Designing a minibinder against a sigma-70 family sigma factor

The chemical problem at this site is that grease and charge sit side by side. Our target, a sigma-70 family RNA polymerase sigma factor from an Amycolatopsis species, presents helices on which leucines and tyrosines mingle with threonines and arginines. A binder has to cover the nonpolar surface without stranding the polar groups beside it.

Here is the target: MTTPAIPHPVLVRLRSSPSAASSGEAELRRVLAAVARHDEQAFTRLYAQVHRPVYGMAKAVLGDHHLAEDTTNDVLAEVWTTAAARYVPERGQVLAWLMTIARRRAIDRVRSVQAARDREQAYAQLCEQVLPEQRRSPEDDIERTQTTGQLRHALAGLPEQQRDPLLLAYLAGHTRSRIAVELGIPRGTVTTRITAALRALRDQLTDR

And here is our starting minibinder, 77 residues long: MEDFVEIIKSAKSEEEAKEKLLEIVKEAKEKGESPNDLFMLGLAYFILALDPDKEDDDEFSKKTNEIWDLVEKIVYN

Backbone model:
């Protein structure tokens, strides 16, 4: 039985590593069971044995050393908090099971980084476009959507205290609680400012 | 495009309003409007449709992200 069900090139390379392949399955299972009972010495032993193969998987997916280290730490934190208690031998050998978790988290992190970059780019472009510079003639904006031109003008006219919470909610995707922490204001104030911004903008979009 | 507000307000349900937003964003993309302009249409929908006083923090964030995700799929497909 060669394990053709795990054909990922990174997994094959990691499996051929002497440190990953020679860790002793019975020992890994005992250590993992102790980690499930929150034995800190067992966690240190597990970390020492699996950190390199977990990092190697993450690095192969992510390419970036810092993201790979963050992902490795996330995998081992998940093992400590929840995943060790869920391991059963039917899931396969311990290291193979860990590589499944590492791959999942690395892929999720690729998607999260891309989404955050897209929102940051949209936010930066919007902020650049709403600065109070002279705008083009209304005729030049009609075909690109009169609504977006009206919205840019209205946003430029909002007090910063109303505009910033609104943009963080929509463009950055932050909860009102997170916005409150970021801006150093009470959550109720965040709600009030967003509501005021929405009302002012709604009035301008519907008032012709 | 003065019709955006009227088109969105004519919807009889939230699901229909989202479908209309999708159609407007698709047409704008086909006409060559920039990704930023397409996300601005999502912001316009957000302004018309959401009430922060009616939603708890998790539900408000969920609806906000649903609007963003709808537009994002069109922008990058």
């Amino acid at each position: 039985m060669t394990t053709p069900a795990i054909p990922h090139p990174v997994l094959v390379r990691l499996r051929s590593s002497p440190s990953a392949a020679s860790s002793g399955e019975a020992e890994l299972r005992r250590v993992l069971a102790a980690v499930a009972r929150h034995d800190e010495q067992a966690f240190t032993r597990l970390y020492a044995q699996v950190h390199r193969p977990v990092y190697g998987m993450a690095k192969a997916v992510l390419g970036d050393h810092h993201l790979a280290e963050d992902t490795t730490n996330d995998v081992l934190a998940e093992v400590w908090t929840t995943a060790a208690a869920r391991y059963v031998p039917e899931r396969g050998q311990v290291l193979a099971w860990l590589m499944t978790i590492a791959r999942r988290r690395a892929i999720d992190r690729v998607r999260s980084v891309q989404a955050a970059r897209d929102r940051e780019q949209a936010y930066a472009q919007l902020c650049e476009q709403v600065l109070p510079e002279q705008r083009r003639s209304p005729e030049d904006d009609i075909e690109r959507t009169q609504t977006t031109g009206q919205l840019r003008h209205a946003l430029a006219g909002l007090p910063e205290q109303q505009r910033d919470p609104l943009l963080l909610a929509y463009l950055a995707g932050h909860t009102r609680s997170r916005i409150a922490v970021e801006l150093g204001i009470p959550r109720g104030t965040v709600t009030t400012r967003i509501t005021a911004a929405l009302r002012a903008l709604r009035d301008q979009l519907t008032d012709r | 495009m003065e019709d955006f507000v009227e088109i969105i307000k004519s919807a009889k349900s939230e699901e229909e309003a989202k479908e209309k937003l999708l159609e407007i964003v698709k047409e704008a993309k086909e006409k060559g409007e920039s990704p930023n302009d397409l996300f601005m249409l999502g912001l316009a929908y957000f302004i018309l449709a959401l009430d922060p006083d009616k939603e708890d923090d998790d539900e408000f964030s969920k609806k906000t992200n649903e609007i963003w995700d709808l537009v994002e799929k069109i922008v990058y497909n």

Every structure and binding effect I describe is a computed prediction, and none is an experimental measurement. Mutations are always in the binder, and each variant is built on, and compared with, the best design so far, which I call the current lead.

1. Take D37N with L43N: I'd call this a heavy predicted loser for binding the target. In the starting design, D37 on helix 3 forms a salt bridge with the target's R152, while L43, further along, rests against target L151 and Y170. The variant cannot be placed reliably on the target. Removing a charge and putting an amide among nonpolar groups could each be costly, and we cannot separate them here. The lead stays.

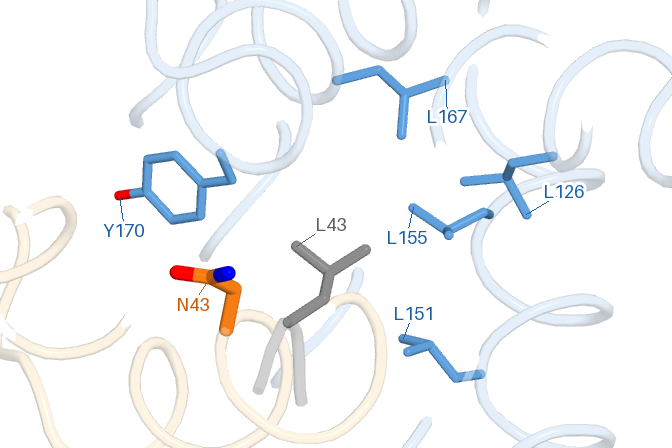
L43N near target L151, L155, L167 and Y170, with the old side chain gray, the new one orange and target residues blue. Only one of the repeated predictions is pictured each time, with dashes for its possible hydrogen bonds; a bond that most other predictions lack is treated as absent in the text.

2. What the E2K, F46Y, E55I variant does to predicted binding is essentially nothing. On helix 3, Y46 keeps the phenylalanine's contacts with target L166, Y170 and L198, so a hydroxyl seems to fit. In the loops, K2 loses a faint contact, and I55 gives up a backbone hydrogen bond to target R176. A new salt bridge from binder D53 to target R199 may compensate. Nothing is carried forward.

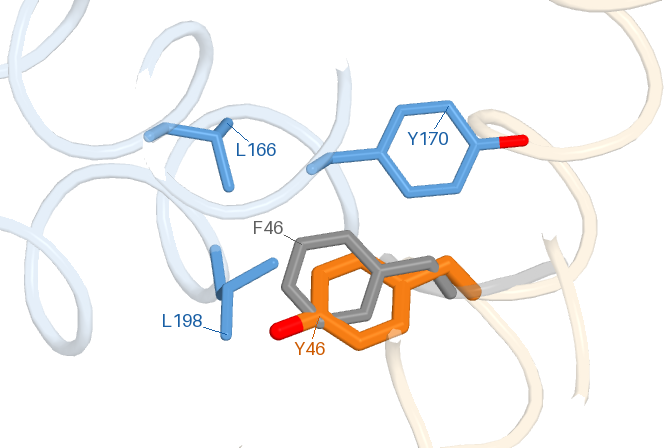
F46Y with target L166, Y170 and L198.

3. K9Y, L48Q and P52K, applied together, yield a much looser binder in the model. P52, in the loop after helix 3, lies against target I194, T195 and L198, with a backbone hydrogen bond to R176. Lysine holds none of this. Q48 loses a marginal contact, Y9 reaches target R202, and the binder moves. I suspect the loss of a compact, rigid residue at 52, though it is not tested alone. We keep the lead.

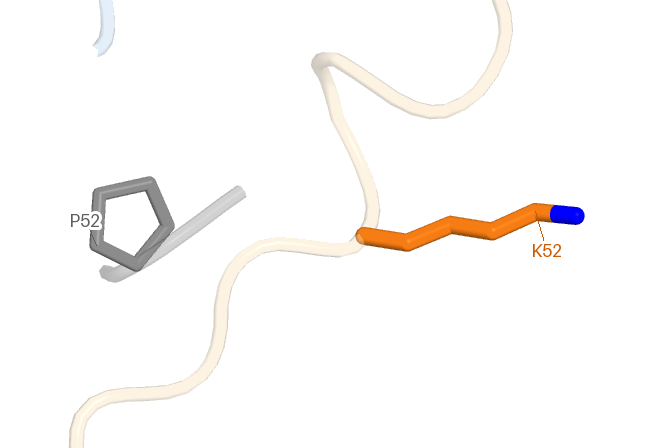
P52K, with the old binder laid onto the new pose and no target residue close enough to draw.

4. Following E2S, L43F and D56S, the binder is expected to hold the target about as tightly as the current lead. F43 keeps the leucine's partners and also reaches target L155, L166 and L167. S56 preserves the backbone hydrogen bond to target R176, and S2 makes no lasting contact. There seems to be room for a ring at 43, but the extra contact brings no net gain in this combination. The lead is unchanged.

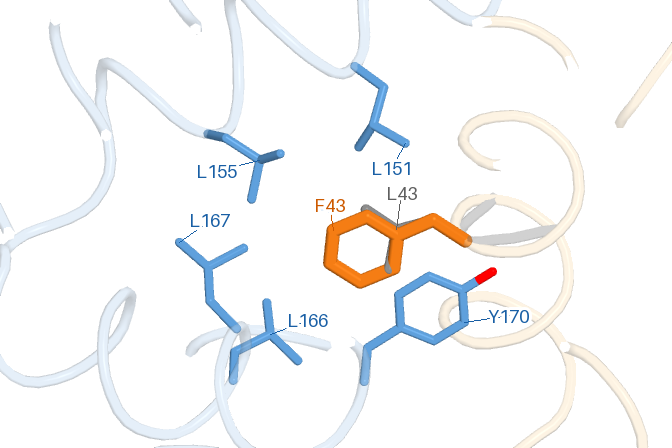
L43F among target L151, L155, L166, L167 and Y170, with the old binder laid onto the new pose.

5. Variant N36S shows a predicted gain in affinity. The asparagine on helix 3 hydrogen-bonds to target Q129, whereas serine only grazes target R152, and binder P52 also loses touch with target I194. These contacts do not explain the gain, although a smaller polar side chain may simply sit more comfortably here. N36S becomes the current lead.

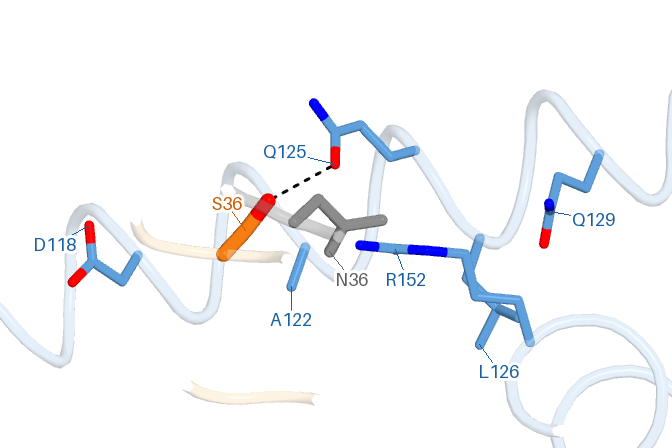
N36S with target Q125, L126, Q129 and R152.

6. Now D37W, which I'd call a loser by a wide predicted margin. Tryptophan lies against target T147 and T148, but the salt bridge to target R152 is gone. Since this is a single mutation, we can lay the result on position 37. Added nonpolar surface is apparently a poor substitute for a carboxylate facing an arginine, and the bulk may hurt too. D37 stays.

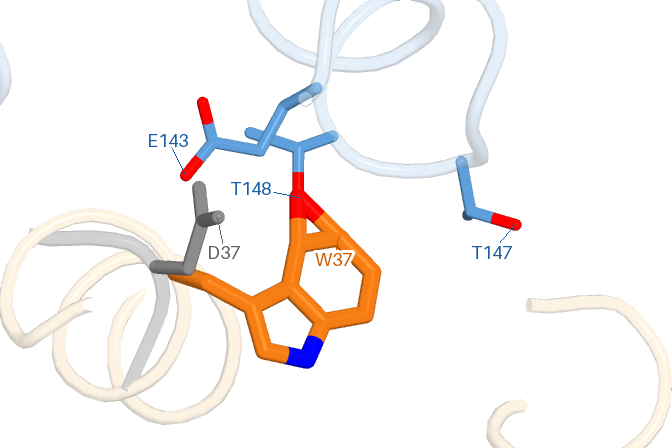
D37W beside target E143, T147 and T148, with the old binder laid onto the new pose.

7. What F4N does to modelled binding is reduce it. The phenylalanine on helix 1 covers target T147, which asparagine hardly reaches. A new contact between binder K9 and target T206 does not make up the difference. Threonine has a methyl group to bury, and a large nonpolar ring probably does that better than a short amide. We keep F4.

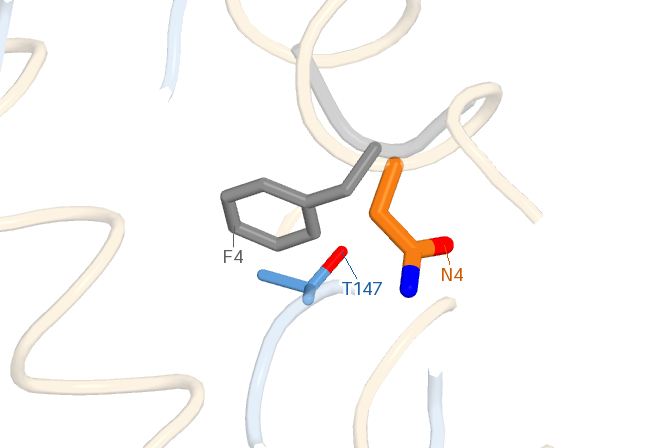
F4N and target T147, with the old binder laid onto the new pose.

8. D37A, L48F and F60K, applied to this lead, yield a far looser predicted binder. Alanine cannot pair with target R152. On helix 4, lysine largely gives up the contacts of F60 with target A169 and R176, and brings a positive charge near that arginine. F48 gains contact with target R202, L205 and T206, but the binder repositions and helix 3 loses its backbone hydrogen bonds to target Y170. The changes at 37 and 60 are both plausible culprits, and all three mutations are dropped.

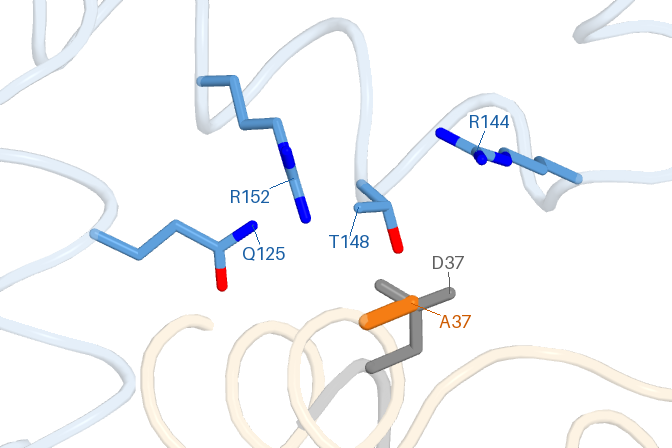
D37A with target R144, T148 and R152.

9. Following S36Y, the binder is predicted to hold the target less tightly. Where serine only brushes target R152, tyrosine presses against it and against target K59. Meanwhile binder M40 loses its own contact with R152, so the ring may be disturbing a neighbor's packing. Serine remains.

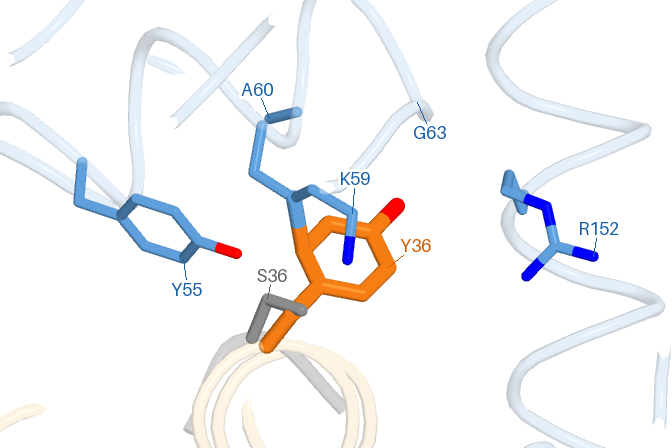
S36Y near target Y55, K59 and R152, with the old binder laid onto the new pose.

10. Variant L43V, I47H shows a large predicted loss in affinity. In the lead, L43 meets target L151 and Y170, and I47, a helical turn away, nestles among target L151, L198, L201 and L205. With both changed, the model finds no dependable binding arrangement. Shortening one side chain and making the other polar probably undermines this nonpolar core, though I cannot divide the blame. The lead stands.

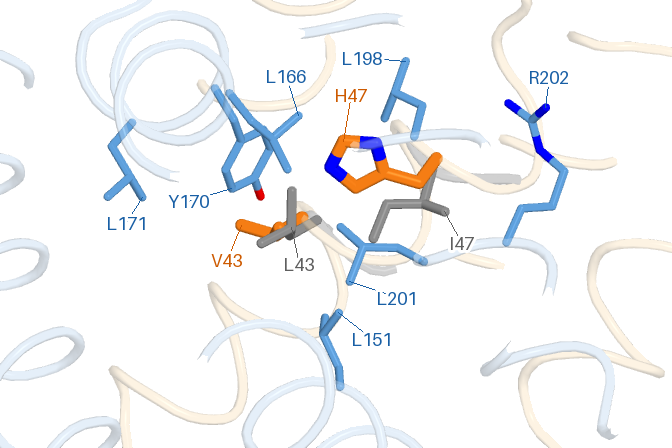
I47H and L43V with target L151, Y170, L198 and L201, the variant laid onto the earlier design's pose.

11. Next, V5Q with S36T: I'd call it a predicted loser for binding. On helix 1, the contact of V5 with target L205 gives way to one between glutamine and target T206. T36 hydrogen-bonds to target Q125 and touches L126, and other contacts appear nearby. Losing the valine–leucine pairing may outweigh those additions, or threonine's branch may suit the spot less well. Neither mutation is kept.

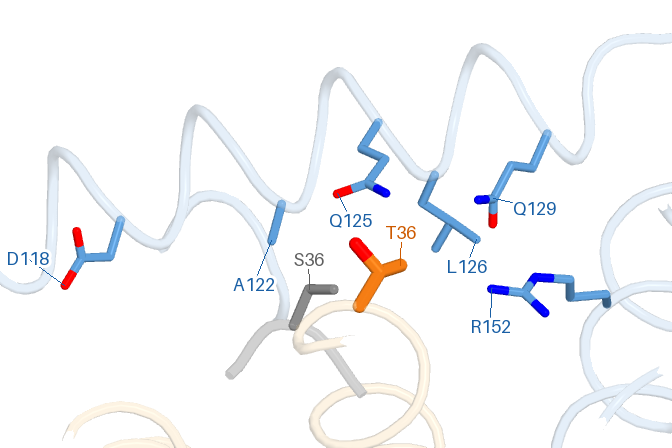
S36T with target A122, Q125, L126 and R152.

12. What the S36G, S61T variant does to computed binding is weaken it. Glycine makes no lasting target contact, and it tends to destabilize helices. On helix 4, T61 still touches target T175 but lacks the serine's hydrogen bond to the backbone of target G173. Either change could account for the loss, and both serines stay.

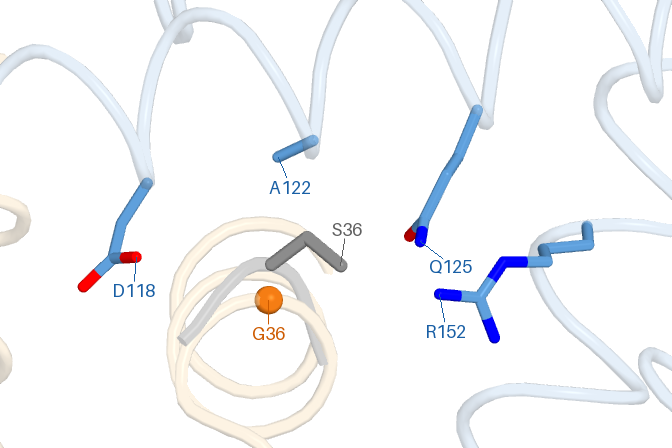
S36G with target A122, Q125 and R152.

13. F46L and Y76F, applied together, yield a tighter predicted binder. Leucine keeps contact with target Y170 but releases L166 and L198, and the binder settles differently. Target Y170 now hydrogen-bonds to the backbone of binder L50 instead of F39 and L43. Binder L48 meets target L205, and binder D51 forms a salt bridge with target R202. Position 76, on helix 4, has no lasting target contact before or after, so I suspect the smaller residue at 46 permits the new fit, though neither mutation is isolated. Both enter the current lead.

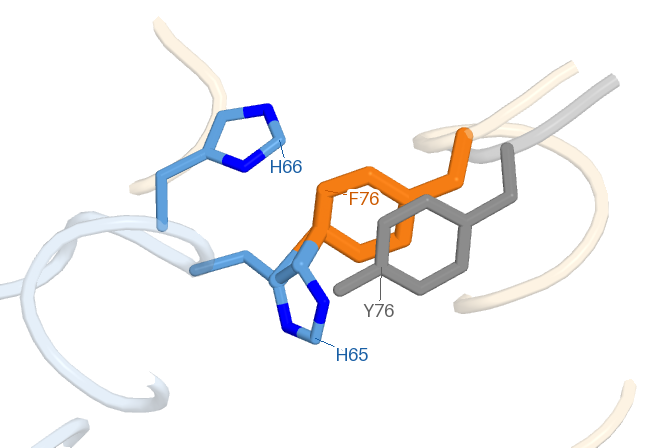
Y76F with target H65 and H66, the old binder laid onto the new pose.

14. Following K9I, I47Y and F60I, the binder is expected to hold the target much less tightly. Y47 keeps the isoleucine's partners and adds target L166 and Y170, I60 loses target A169, and position 9 stays marginal. The binder moves, breaking hydrogen bonds from its E55 and N65 to target R176 and G173, respectively. Tyrosine may be too large for this spot, but the loss of the ring at 60 could matter too. We keep the lead.

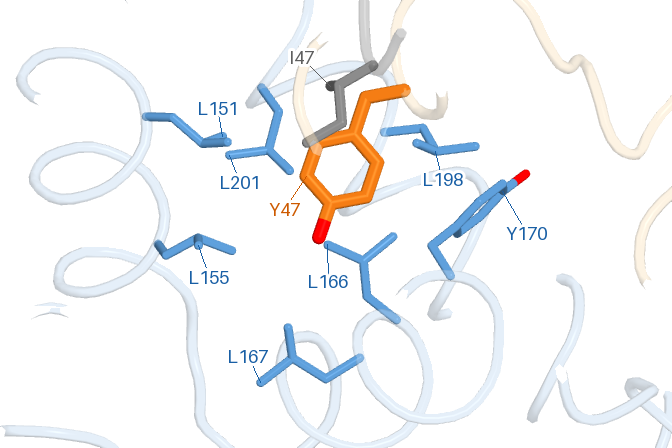
I47Y among target L151, L166, Y170, L198 and L201.

15. Variant S36P shows a predicted loss in affinity. In the current lead, S36 hydrogen-bonds to target R152 through both its side chain and its backbone. Proline, with no hydroxyl and a constrained backbone, only skims that arginine. The binder slips back toward its earlier arrangement, surrendering the contacts gained in variant 13. A small polar residue here may help hold the newer fit, and S36 stays.

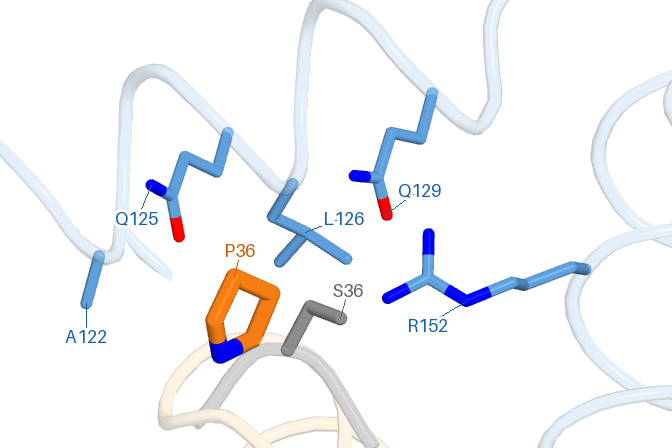
S36P with target Q125, L126, Q129 and R152, the old binder laid onto the new pose.

16. Take E2S alone: I'd call it neutral for predicted binding. The glutamate near the N-terminus has no lasting target contact, and serine only brushes target Q146 and T147. That agrees with variants 2 and 4, and suggests a tolerant position at the rim. The lead is unchanged.

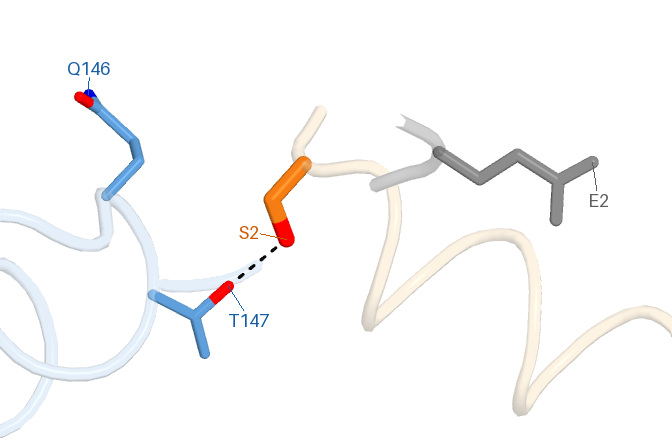
E2S near target Q146 and T147, with the old binder laid onto the new pose.

17. What the D37G, L41T, L46Q variant does to predicted binding is reduce it. All three mutations lie on helix 3. Glycine forfeits the salt bridge to target R152 and a hydrogen bond to T148. T41 hardly reaches target T148, which leucine covers, while Q46 still meets target Y170. The binder moves and picks up contacts elsewhere. The loss fits our other changes at 37, although the companion mutations may share in it. None is kept.

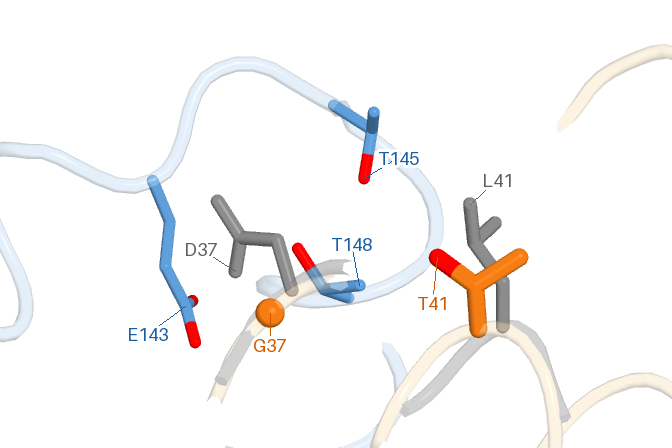
D37G and L41T with target E143, T145 and T148, the old binder laid onto the new pose.

18. M1P, E2S and T64V, applied together, yield a tighter binder in the model. As the binder adjusts its position, P1 rests against target T206, where methionine only grazes E143, and S2 hydrogen-bonds to target T147. On helix 4, V64 keeps the threonine's contacts with target Y170 and G173, and swapping a hydroxyl for a methyl plausibly suits that aromatic neighbor. E2S alone is neutral, so the gain probably needs M1P, T64V or the combination. All three are carried forward.

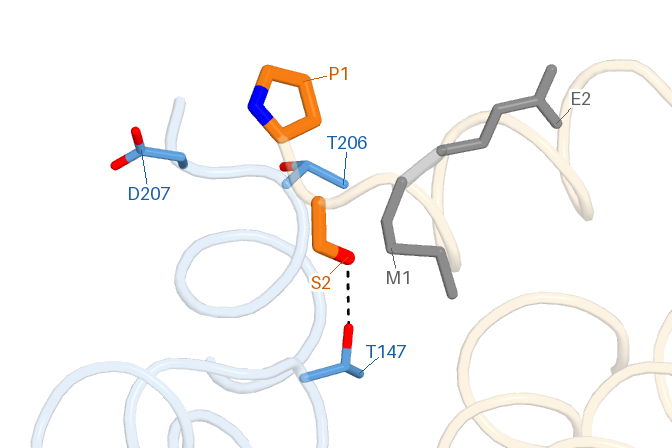
M1P and E2S with target T147, T206 and D207, the old binder laid onto the new pose.

That last variant is the best design overall. It carries M1P, E2S, N36S, F46L, T64V and Y76F, has a confidently modelled interface, and is predicted to bind far better than the start.

Here is its sequence: PSDFVEIIKSAKSEEEAKEKLLEIVKEAKEKGESPSDLFMLGLAYLILALDPDKEDDDEFSKKVNEIWDLVEKIVFN

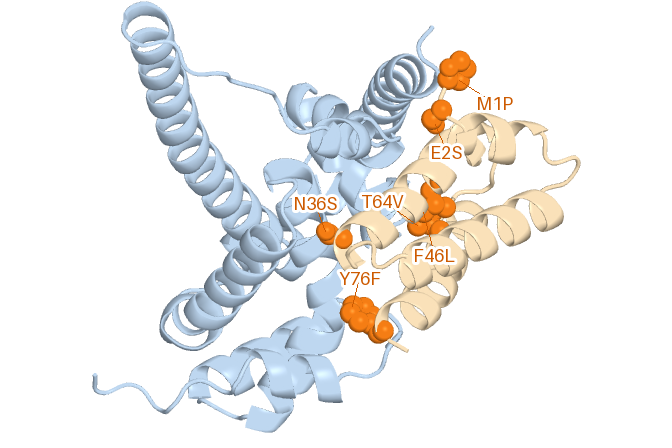
The final complex, with the target pale blue, the binder pale orange and side chains that differ from the start as orange spheres.

So what does this target want? The predictions favor a nonpolar face on helix 3, with binder M40, L43, L46 and I47 covering target L151, Y170, L198 and L201. Position 43 appears to accept leucine or phenylalanine, and the best design has leucine at 46 and isoleucine at 47. On helix 1, single-mutation evidence favors the ring of F4 over target T147, while V5 meets target L205.

Beside that core, the predictions favor aspartate at 37, paired with target R152, and serine at 36. Binder P52 lies against target L198, and F60 and V64 flank target Y170. Binder D57 pairs with target R176, while S61 and N65 hydrogen-bond to the backbone of target G173. Some of these contacts, including those of D57, are never tested directly.

The predictions argue against removing the charge at 37, putting tyrosine or proline at 36, or trading the ring at 4 for a small amide. With less certainty, because the mutations come in groups, they also disfavor polar or shortened side chains at 43, histidine or tyrosine at 47, and replacing P52 or F60. Above all, avoid bulk added merely to touch more of the target: what the predictions favor here is a side chain whose size and chemistry match its partner.